# Nanobody mutants against a DUF3072 domain-containing protein

The target is a DUF3072 domain-containing protein from Aurantimonadaceae.

Target sequence: MMYSSKFDHPKHGTYAHPQDVLKDDELSESEKQTVLEEWAASLKHILHNDPDAPQVKATKESLDEAIERLAAGRT

Starting nanobody, numbered sequentially rather than by an antibody scheme: EVQLVESGGGVVQPGGSLRLSCAASGFTFSNYYMSWVRQAPGKGPEWVSWIARDGIATFYADSVKGRFTISRDNSKNTLYLQMNSLRPEDTALYYCATDKSYNSDEFSSSQGTLVTVSS

Structure prediction before any mutation:
């Protein structure tokens, strides 16, 4: 089964790539962190149901990198 | 101690509805992601739905999307699952689970309530 790499956040909008969250000037840094973490949490549940979903693994790795980049920029 | 107690299971006809509740205590409920998990007889667990800490972002397995609605009331420390248009394949033991963080494998889960959908 092909999984979408997009994340539809009902409050903040739709993101095709984790880096797009970082570029969204409508979000505070706290909101960016929340969106990235919620996206990552949703993918963890998909991987629990289907641990061999390679597109999901790649997106999760990109999310982890985006979260780390955001944390570094806040210090 | 984390405590999760679910209720609302039972026997229902196809096309019917049930609402499950999960009462939480022993932790700061609003700091945790919550999920509903089901396990059908002879099958492994399936994560059915997930909800963000503030209750706004939600996620559903494709098998239940459009029929089930997850919600939470952080003032009552309670998680809900509204199940509509129930089908025989929805028959399973349903339980709620906490998820400490987006990147943690640590869970606490309830014992489960049986939902049976049959004529």
């Amino acid at each position: 089964m092909m999984y979408s790499s997009k994340f539809d956040h009902p409050k903040h909008g739709t993101y095709a790539h984790p880096q797009d969250v970082l570029k969204d000037d409508e979000l505070s840094e706290s909101e960016k962190q929340t969106v990235l973490e919620e996206w990552a949490a949703s993918l963890k549940h998909i991987l629990h149901n289907d641990p061999d979903a390679p597109q999901v693994k790649a997106t999760k790795e990109s999310l982890d990198e985006a979260i780390e980049r955001l944390a570094a920029g806040r210090t | 101690e984390v405590q999760l107690v679910e209720s609302g299971g039972g026997v229902v006809q196809p096309g019917g509805s049930l609402r499950l509740s999960c009462a939480a205590s022993g932790f700061t409920f609003s700091n945790y992601y919550m999920s509903w998990v089901r396990q059908a007889p002879g099958k492994g667990p399936e994560w059915v739905s997930w909800i963000a800490r503030d209750g706004i972002a939600t996620f559903y397995a494709d098998s239940v999307k459009g029929r089930f609605t997850i919600s939470r009331d952080n003032s009552k420390n309670t998680l809900y699952l509204q199940m509509n248009s129930l089908r025989p394949e929805d028959t399973a033991l349903y339980y709620c689970a906490t998820d400490k963080s987006y990147n943690s494998d640590e869970f606490s889960s309830s014992q489960g309530t049986l939902v049976t959908v049959s004529s």

All structures and binding effects described here are computed predictions, not measurements.

1. The first mutant, W50I+Y102F, ranks worse than the starting design. In the starting binder, W50 lies against target E38, A41, S42 and H45 and hydrogen bonds to that histidine, while Y102 rests on target E37, A40, A41 and I67. The mutant cannot be placed reliably on the target. Phenylalanine removes only a hydroxyl, whereas isoleucine gives up the whole indole, so W50I is the likelier culprit, though the pair cannot be separated.

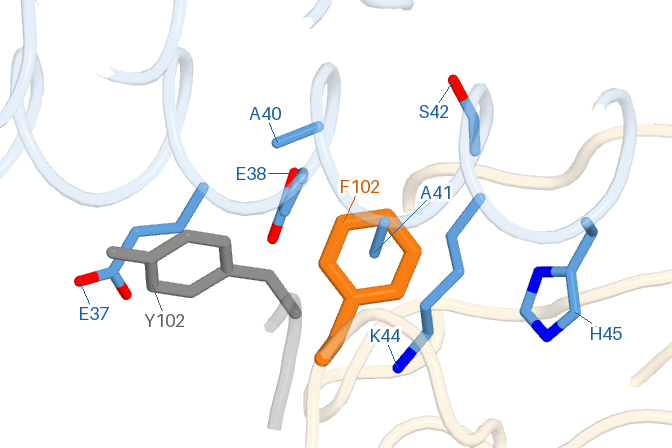
Y102F overlaid on the earlier pose, with the old side chain gray, the new one orange, and target residues including E37, A40 and A41 blue. In every panel, a dashed line is a polar contact in that particular model; some don't hold up in repeat predictions, and the text doesn't count them.

2. With Y33D+S104M, predicted binding is reduced. Binder Y33 covers target A41, and binder S104 has a backbone hydrogen bond with target K44. The mutant's pose is uncertain, but an aspartate at 33 would replace an aromatic surface with a negative charge near target E37 and E38, a plausible source of repulsion.

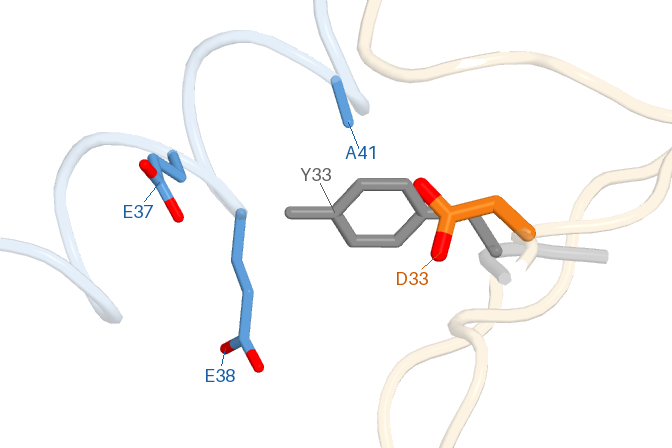
Y33D beside target E37, E38 and A41.

3. Y33Q+I56L weakens the modelled interaction. It changes the binder ring over target A41 and the isoleucine against target P10 and K11, and no dependable pose results. Glutamine is neutral, so charge cannot be the explanation here. Losing the flat ring may matter, as may leucine's different branching.

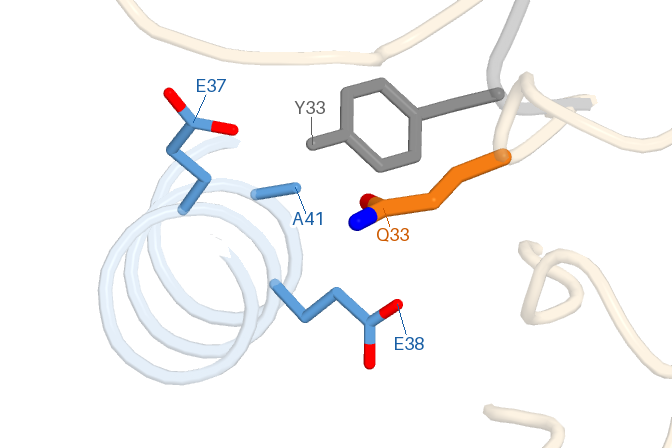
Y33Q with target E37, E38 and A41.

4. Y33N+Y102W is predicted to be harmful. Asparagine offers target A41 much less surface than tyrosine does, and tryptophan puts a larger ring where binder Y102 meets target E37, A40, A41 and I67. The new contacts cannot be read with confidence, so either lost packing or crowding could be responsible.

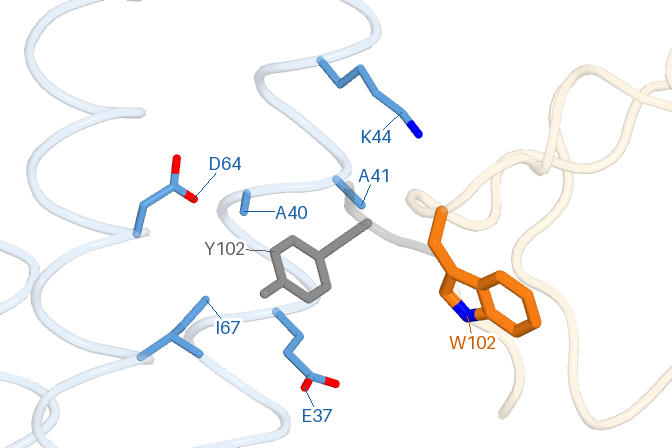
Y102W laid onto the earlier pose, near target E37, A40, A41 and I67.

5. Y33P+D99G ranks far worse than the start. Binder D99 forms a salt bridge with target K44 and a hydrogen bond to target H45, and glycine has no side chain to do either. Proline also removes the ring over target A41 and restricts the binder's backbone. No reliable complex emerges, and both lost contacts and altered loop shape may contribute.

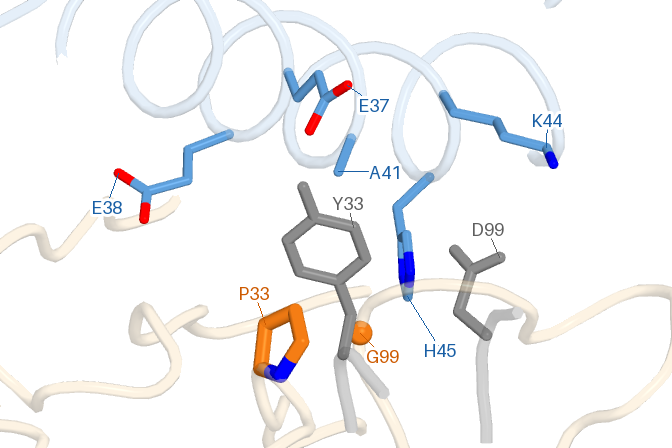
Y33P and D99G with target A41, K44 and H45.

6. The modelled interface deteriorates sharply with A52Y+I56D. The small binder A52 sits against target E38, and I56 gives a nonpolar surface to target P10 and K11. The mutant's placement is unresolved. Tyrosine may be too large for the space at 52, and the aspartate adds negative charge where binder D54 is already close to target E38.

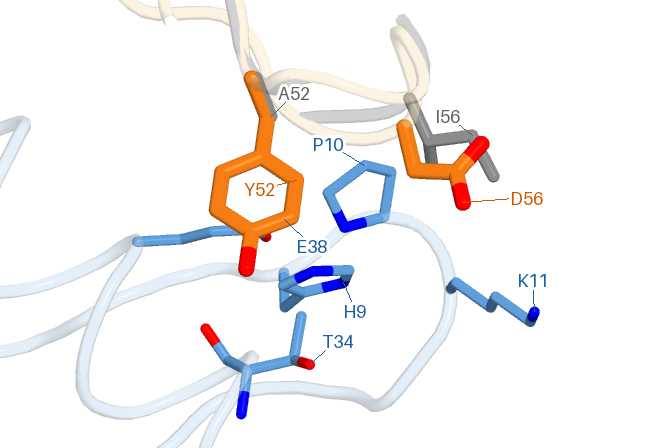
A52Y and I56D superposed on the earlier pose, with target P10, K11 and E38.

7. S101Q+Y102R reduces predicted binding, so the starting design remains the running best. Binder S101 has a backbone hydrogen bond with target K44, next to where Y102 lies on target E37, A40, A41 and I67. Arginine might seem a partner for target E37, but it would also be near the positive K44. Without a trustworthy pose, the cause stays open.

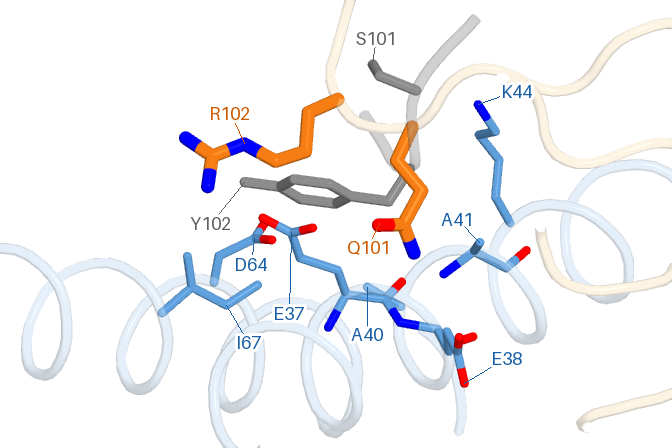
S101Q and Y102R on the earlier pose, with target E37, A41, K44 and I67.

8. S35I+F59Q improves predicted binding. Binder S35 only grazes target H45, whereas isoleucine packs against it. Glutamine at 59 keeps the phenylalanine's contact with target I46 and also reaches S42, a polar neighbor that may suit an amide. Binder W47 trades packing on target H48 for I46 and N49. The salt bridge from binder R53 to target E37 and the hydrogen bond from binder N103 to target K60 both disappear, which suggests that neither is essential. The credit cannot be divided between the swaps, and both carry forward in the new running best.

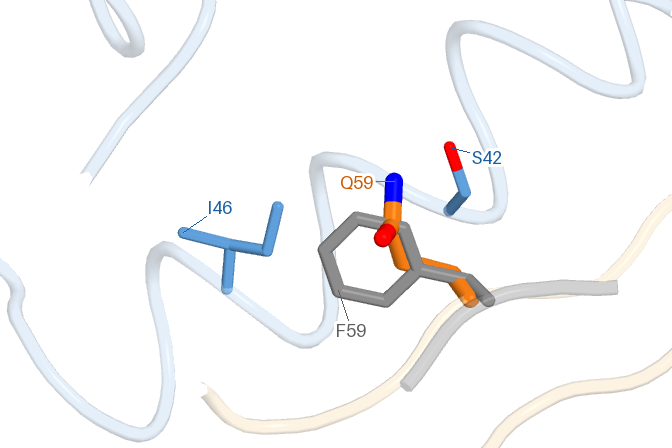
F59Q next to target S42 and I46.

9. Against this running best, W50Q+Q59Y ranks far worse. Binder W50 spans target E38, A41, S42 and H45, with Q59 alongside on target S42 and I46. The mutant has no convincing pose. Tyrosine resembles the starting phenylalanine at 59, so suspicion falls more on W50Q, since a flexible amide is unlikely to cover a helix face as an indole does.

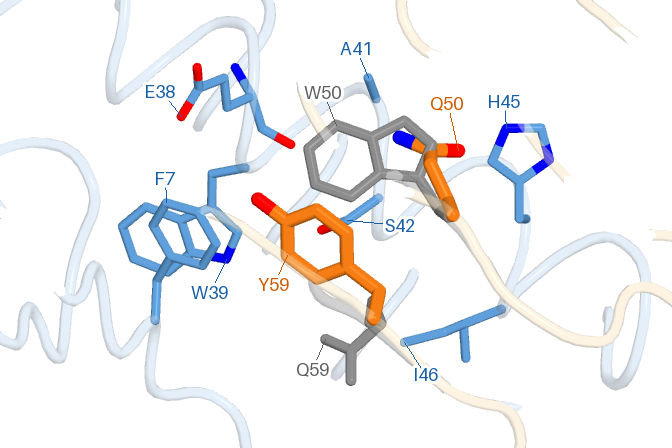
W50Q and Q59Y overlaid on the earlier pose, with target E38, A41, S42, H45 and I46.

10. A57N+S104D makes the modelled interaction much weaker. Locally, binder N57 looks attractive, meeting target P10 and hydrogen bonding to E38 where alanine hardly reached either. But binder D104 loses the serine's backbone hydrogen bond with target K44 and forms no salt bridge in exchange, and binder W47 and Q59 both come off target I46. Those losses seem to outweigh the new hydrogen bond.

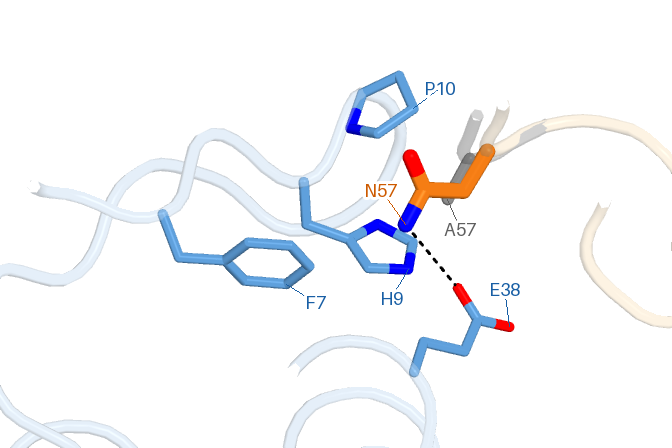
A57N among target F7, H9, P10 and E38.

11. Predicted binding falls steeply with W50Y+D99N. Both swaps look conservative, yet the complex is no longer modelled with confidence. Tyrosine has less ring surface to lay along the target helix from E38 to H45, and asparagine keeps the shape of binder D99 without the charge that pairs with target K44. Ring size, charge or both may be needed.

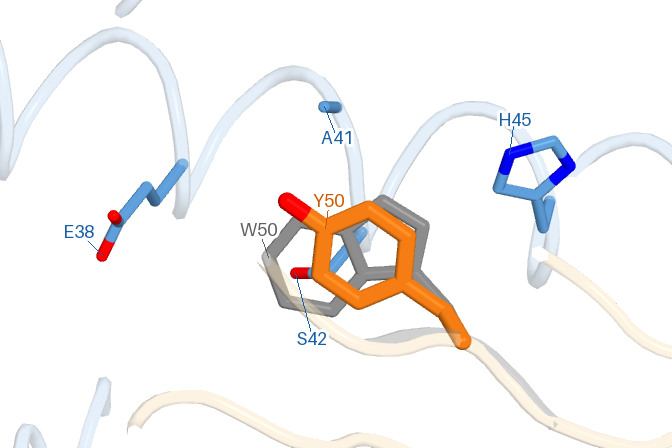
W50Y laid onto the earlier pose, facing target E38, A41, S42 and H45.

12. Y33L+I35P is predicted to be very harmful. In the running best, binder Y33 contacts target E38 and A41, and I35 contacts target H45, but the mutant's contacts are uncertain. Position 35 normally lies in a nanobody beta strand, which proline could distort, and leucine may be a poor substitute for the flat ring at 33.

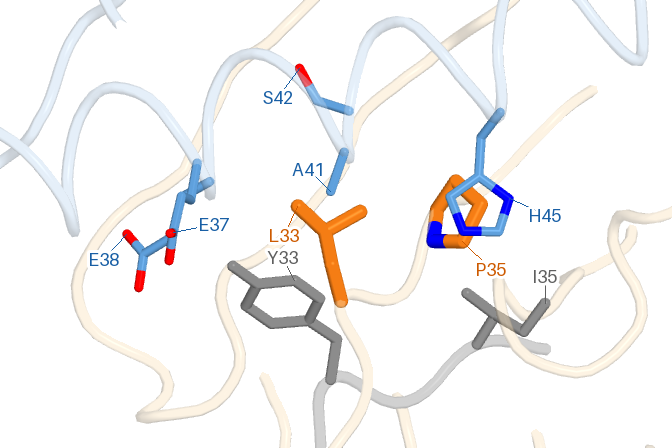
Y33L and I35P with target E38, A41 and H45.

13. I56W+D99W ranks far worse than the running best. Bulky indoles replace the binder isoleucine on target P10 and K11 and the aspartate that engages target K44 and H45. There is no credible pose to inspect, but tryptophan cannot make the salt bridge, and it may be hard to fit at either site.

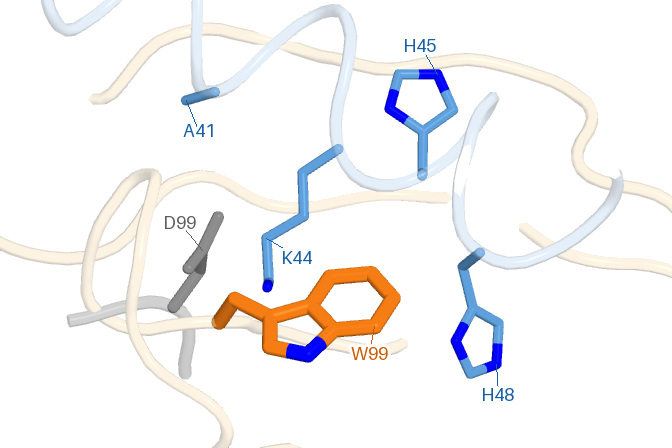
D99W near target A41, K44, H45 and H48.

14. With A52G+Q59F, the modelled interface deteriorates. Glycine gives up most of the alanine's contact with target E38, and the restored phenylalanine lies on target F7 and S42 rather than S42 and I46. Binder Y33 gains a hydrogen bond to target E37, and W47 makes new contacts with target K44 and H45. However, Y33 stops packing against target E38 and A41, and binder I35 against target H45. The binder appears to settle into a less favorable fit along the helix.

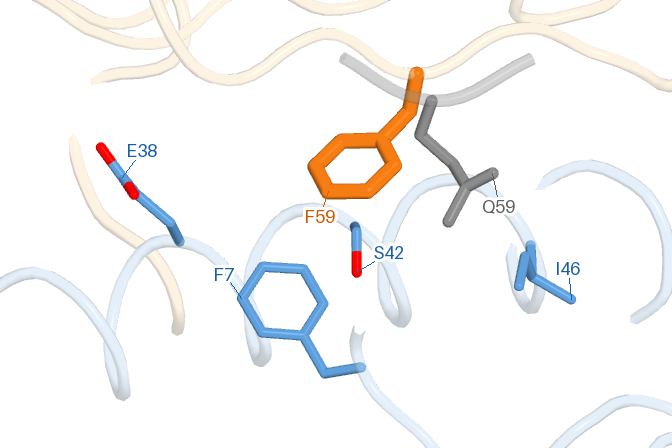
Q59F with target F7, E38, S42 and I46.

15. I56D+A57L lowers predicted binding. Binder D56 stays against target P10 and K11, both it and binder D54 form salt bridges with that lysine, and L57 reaches target F7, beyond the alanine's range. Elsewhere, binder I35 loses its packing with target H45, and W47 with target I46 and N49. Salt bridges to a target loop may be poor compensation for a looser fit on the helix.

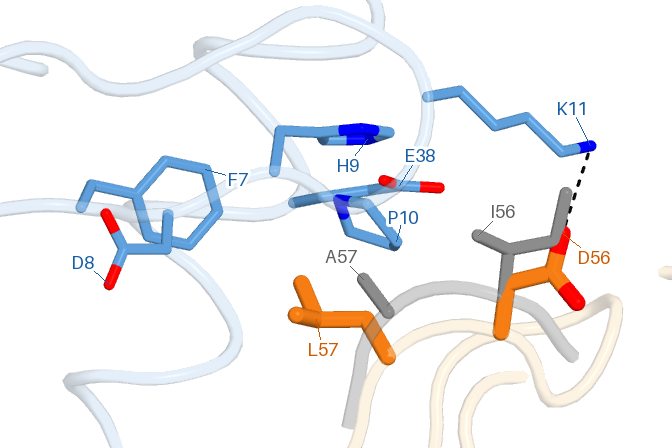
I56D and A57L beside target F7, P10 and K11.

16. The modelled interaction gets much weaker with I35L+W50I. Binder I35 and W50 both touch target H45, and the tryptophan extends over target E38, A41 and S42. Both replacements are hydrophobic, yet the binder cannot be positioned reliably. As with the other swaps at 50, this suggests a need for the broad indole, although W50 is never changed alone.

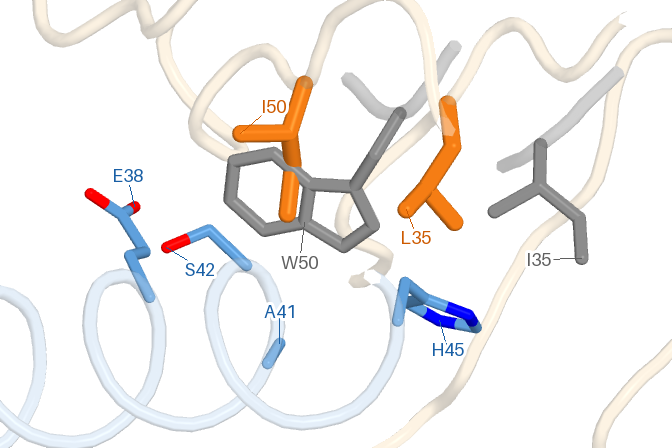
I35L and W50I with target E38, A41, S42 and H45.

17. Q59I+Y102D greatly reduces predicted binding. Isoleucine replaces the binder amide beside target S42 and I46, and aspartate replaces the ring on target E37, A40, A41 and I67. The resulting pose is doubtful. A carboxylate could be unwelcome on that partly nonpolar patch, with the acidic target E37 and D64 nearby.

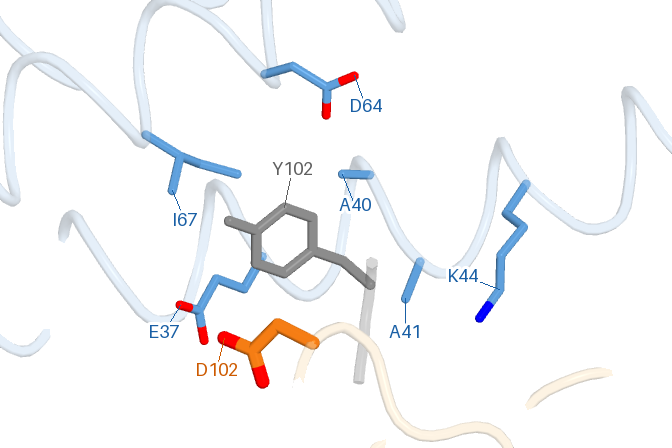
Y102D superposed on the earlier pose, near target E37, A40, A41, D64 and I67.

18. I35S+Y102H ranks far better and becomes the running best. The restored binder S35 now both packs against target H45 and hydrogen bonds to it. H102 leaves the tyrosine's patch on target E37, A40, A41 and I67 and only brushes K44, so that packing is dispensable in this model. Binder V37 gains contact with target N49, W47 with target Y3, and W50 with target F7. Meanwhile binder Q59 leaves target S42 and I46, and W47 loses its backbone hydrogen bond with target N49. The histidine's own contacts do not explain the gain, which may come from a reseating of the binder that engages the target's N-terminal segment. Both swaps carry forward, and neither can take the credit alone.

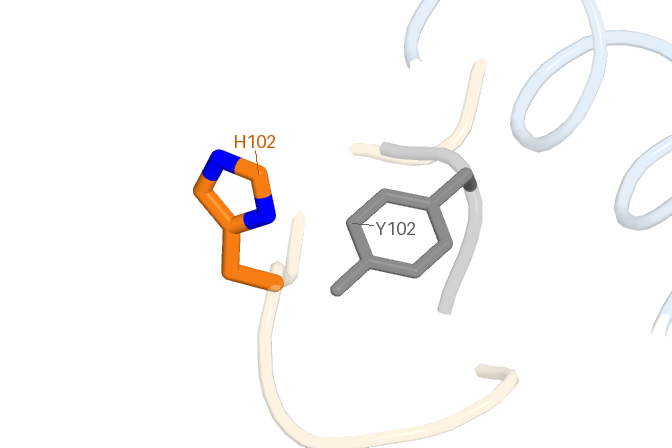
Y102H with the old binder laid onto the new pose, and no target residue near enough to draw.

19. S104V+D105I is predicted to be strongly harmful, and the running best stands. Binder S104 and D105 make backbone hydrogen bonds with target K44 and H48, respectively. Such bonds depend on loop shape, which adjacent beta-branched, hydrophobic residues could disturb, though the mutant gives no reliable pose in which to check this.

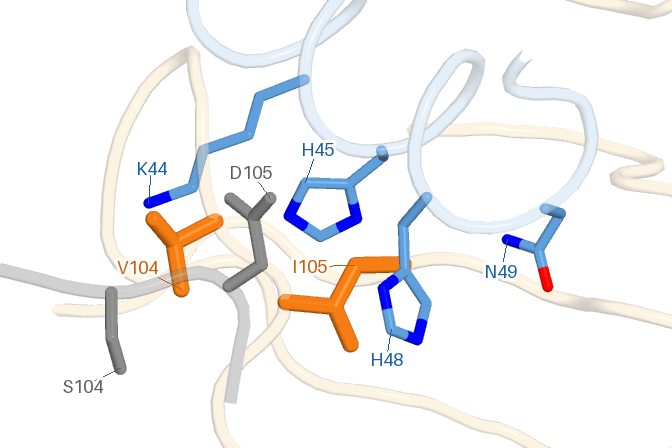
S104V and D105I on the earlier pose, with target K44, H45, H48 and N49.

The best design overall is mutant 18: EVQLVESGGGVVQPGGSLRLSCAASGFTFSNYYMSWVRQAPGKGPEWVSWIARDGIATQYADSVKGRFTISRDNSKNTLYLQMNSLRPEDTALYYCATDKSHNSDEFSSSQGTLVTVSS

Because position 35 returns to serine, it differs from the start only by F59Q+Y102H. It ranks far better than the start, and its interface is modelled with confidence.

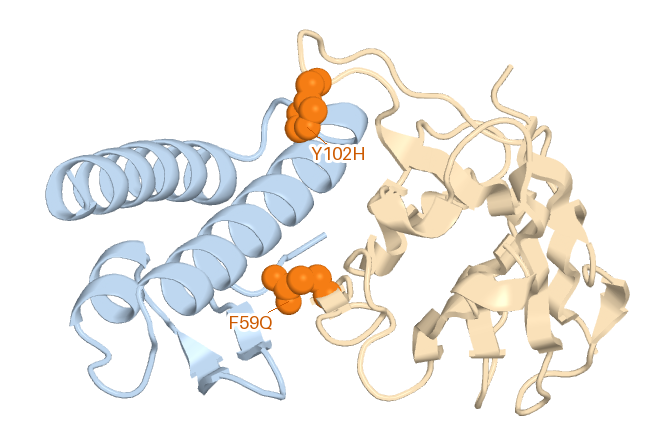
The whole final complex, with the target pale blue, the binder pale orange, and the side chains changed by F59Q+Y102H as orange spheres.

The predictions favor a binder that covers the target helix from E38 to N49 with broad aromatic side chains. Binder Y33 lies on target E38 and A41, W50 runs from target E38 to H45, W47 covers target H45, I46 and N49, and F107 meets target K44, H45 and H48. Around these, the favored binder has a small hydrogen-bonding serine at 35 for target H45, alanine at 52 against target E38, and an aspartate at 99 for target K44. Its S104 and D105 preserve backbone hydrogen bonds with target K44 and H48.

Toward the target's N-terminus, the favored design places nonpolar I56 on target P10 and K11, D62 against target M2 and Y3, and Q59 on target F7 with a hydrogen bond to the K6 backbone. That glutamine is favored together with histidine at 102, which itself hardly contacts the target.

Since every mutant combines two swaps, the warnings are inferences. The predictions argue against replacing binder Y33, W50 or D99, putting proline at 33 or 35, or making 104 and 105 hydrophobic. They also disfavor gaining a hydrogen bond or salt bridge at the edge of the interface when packing around target H45 and I46 is lost in return.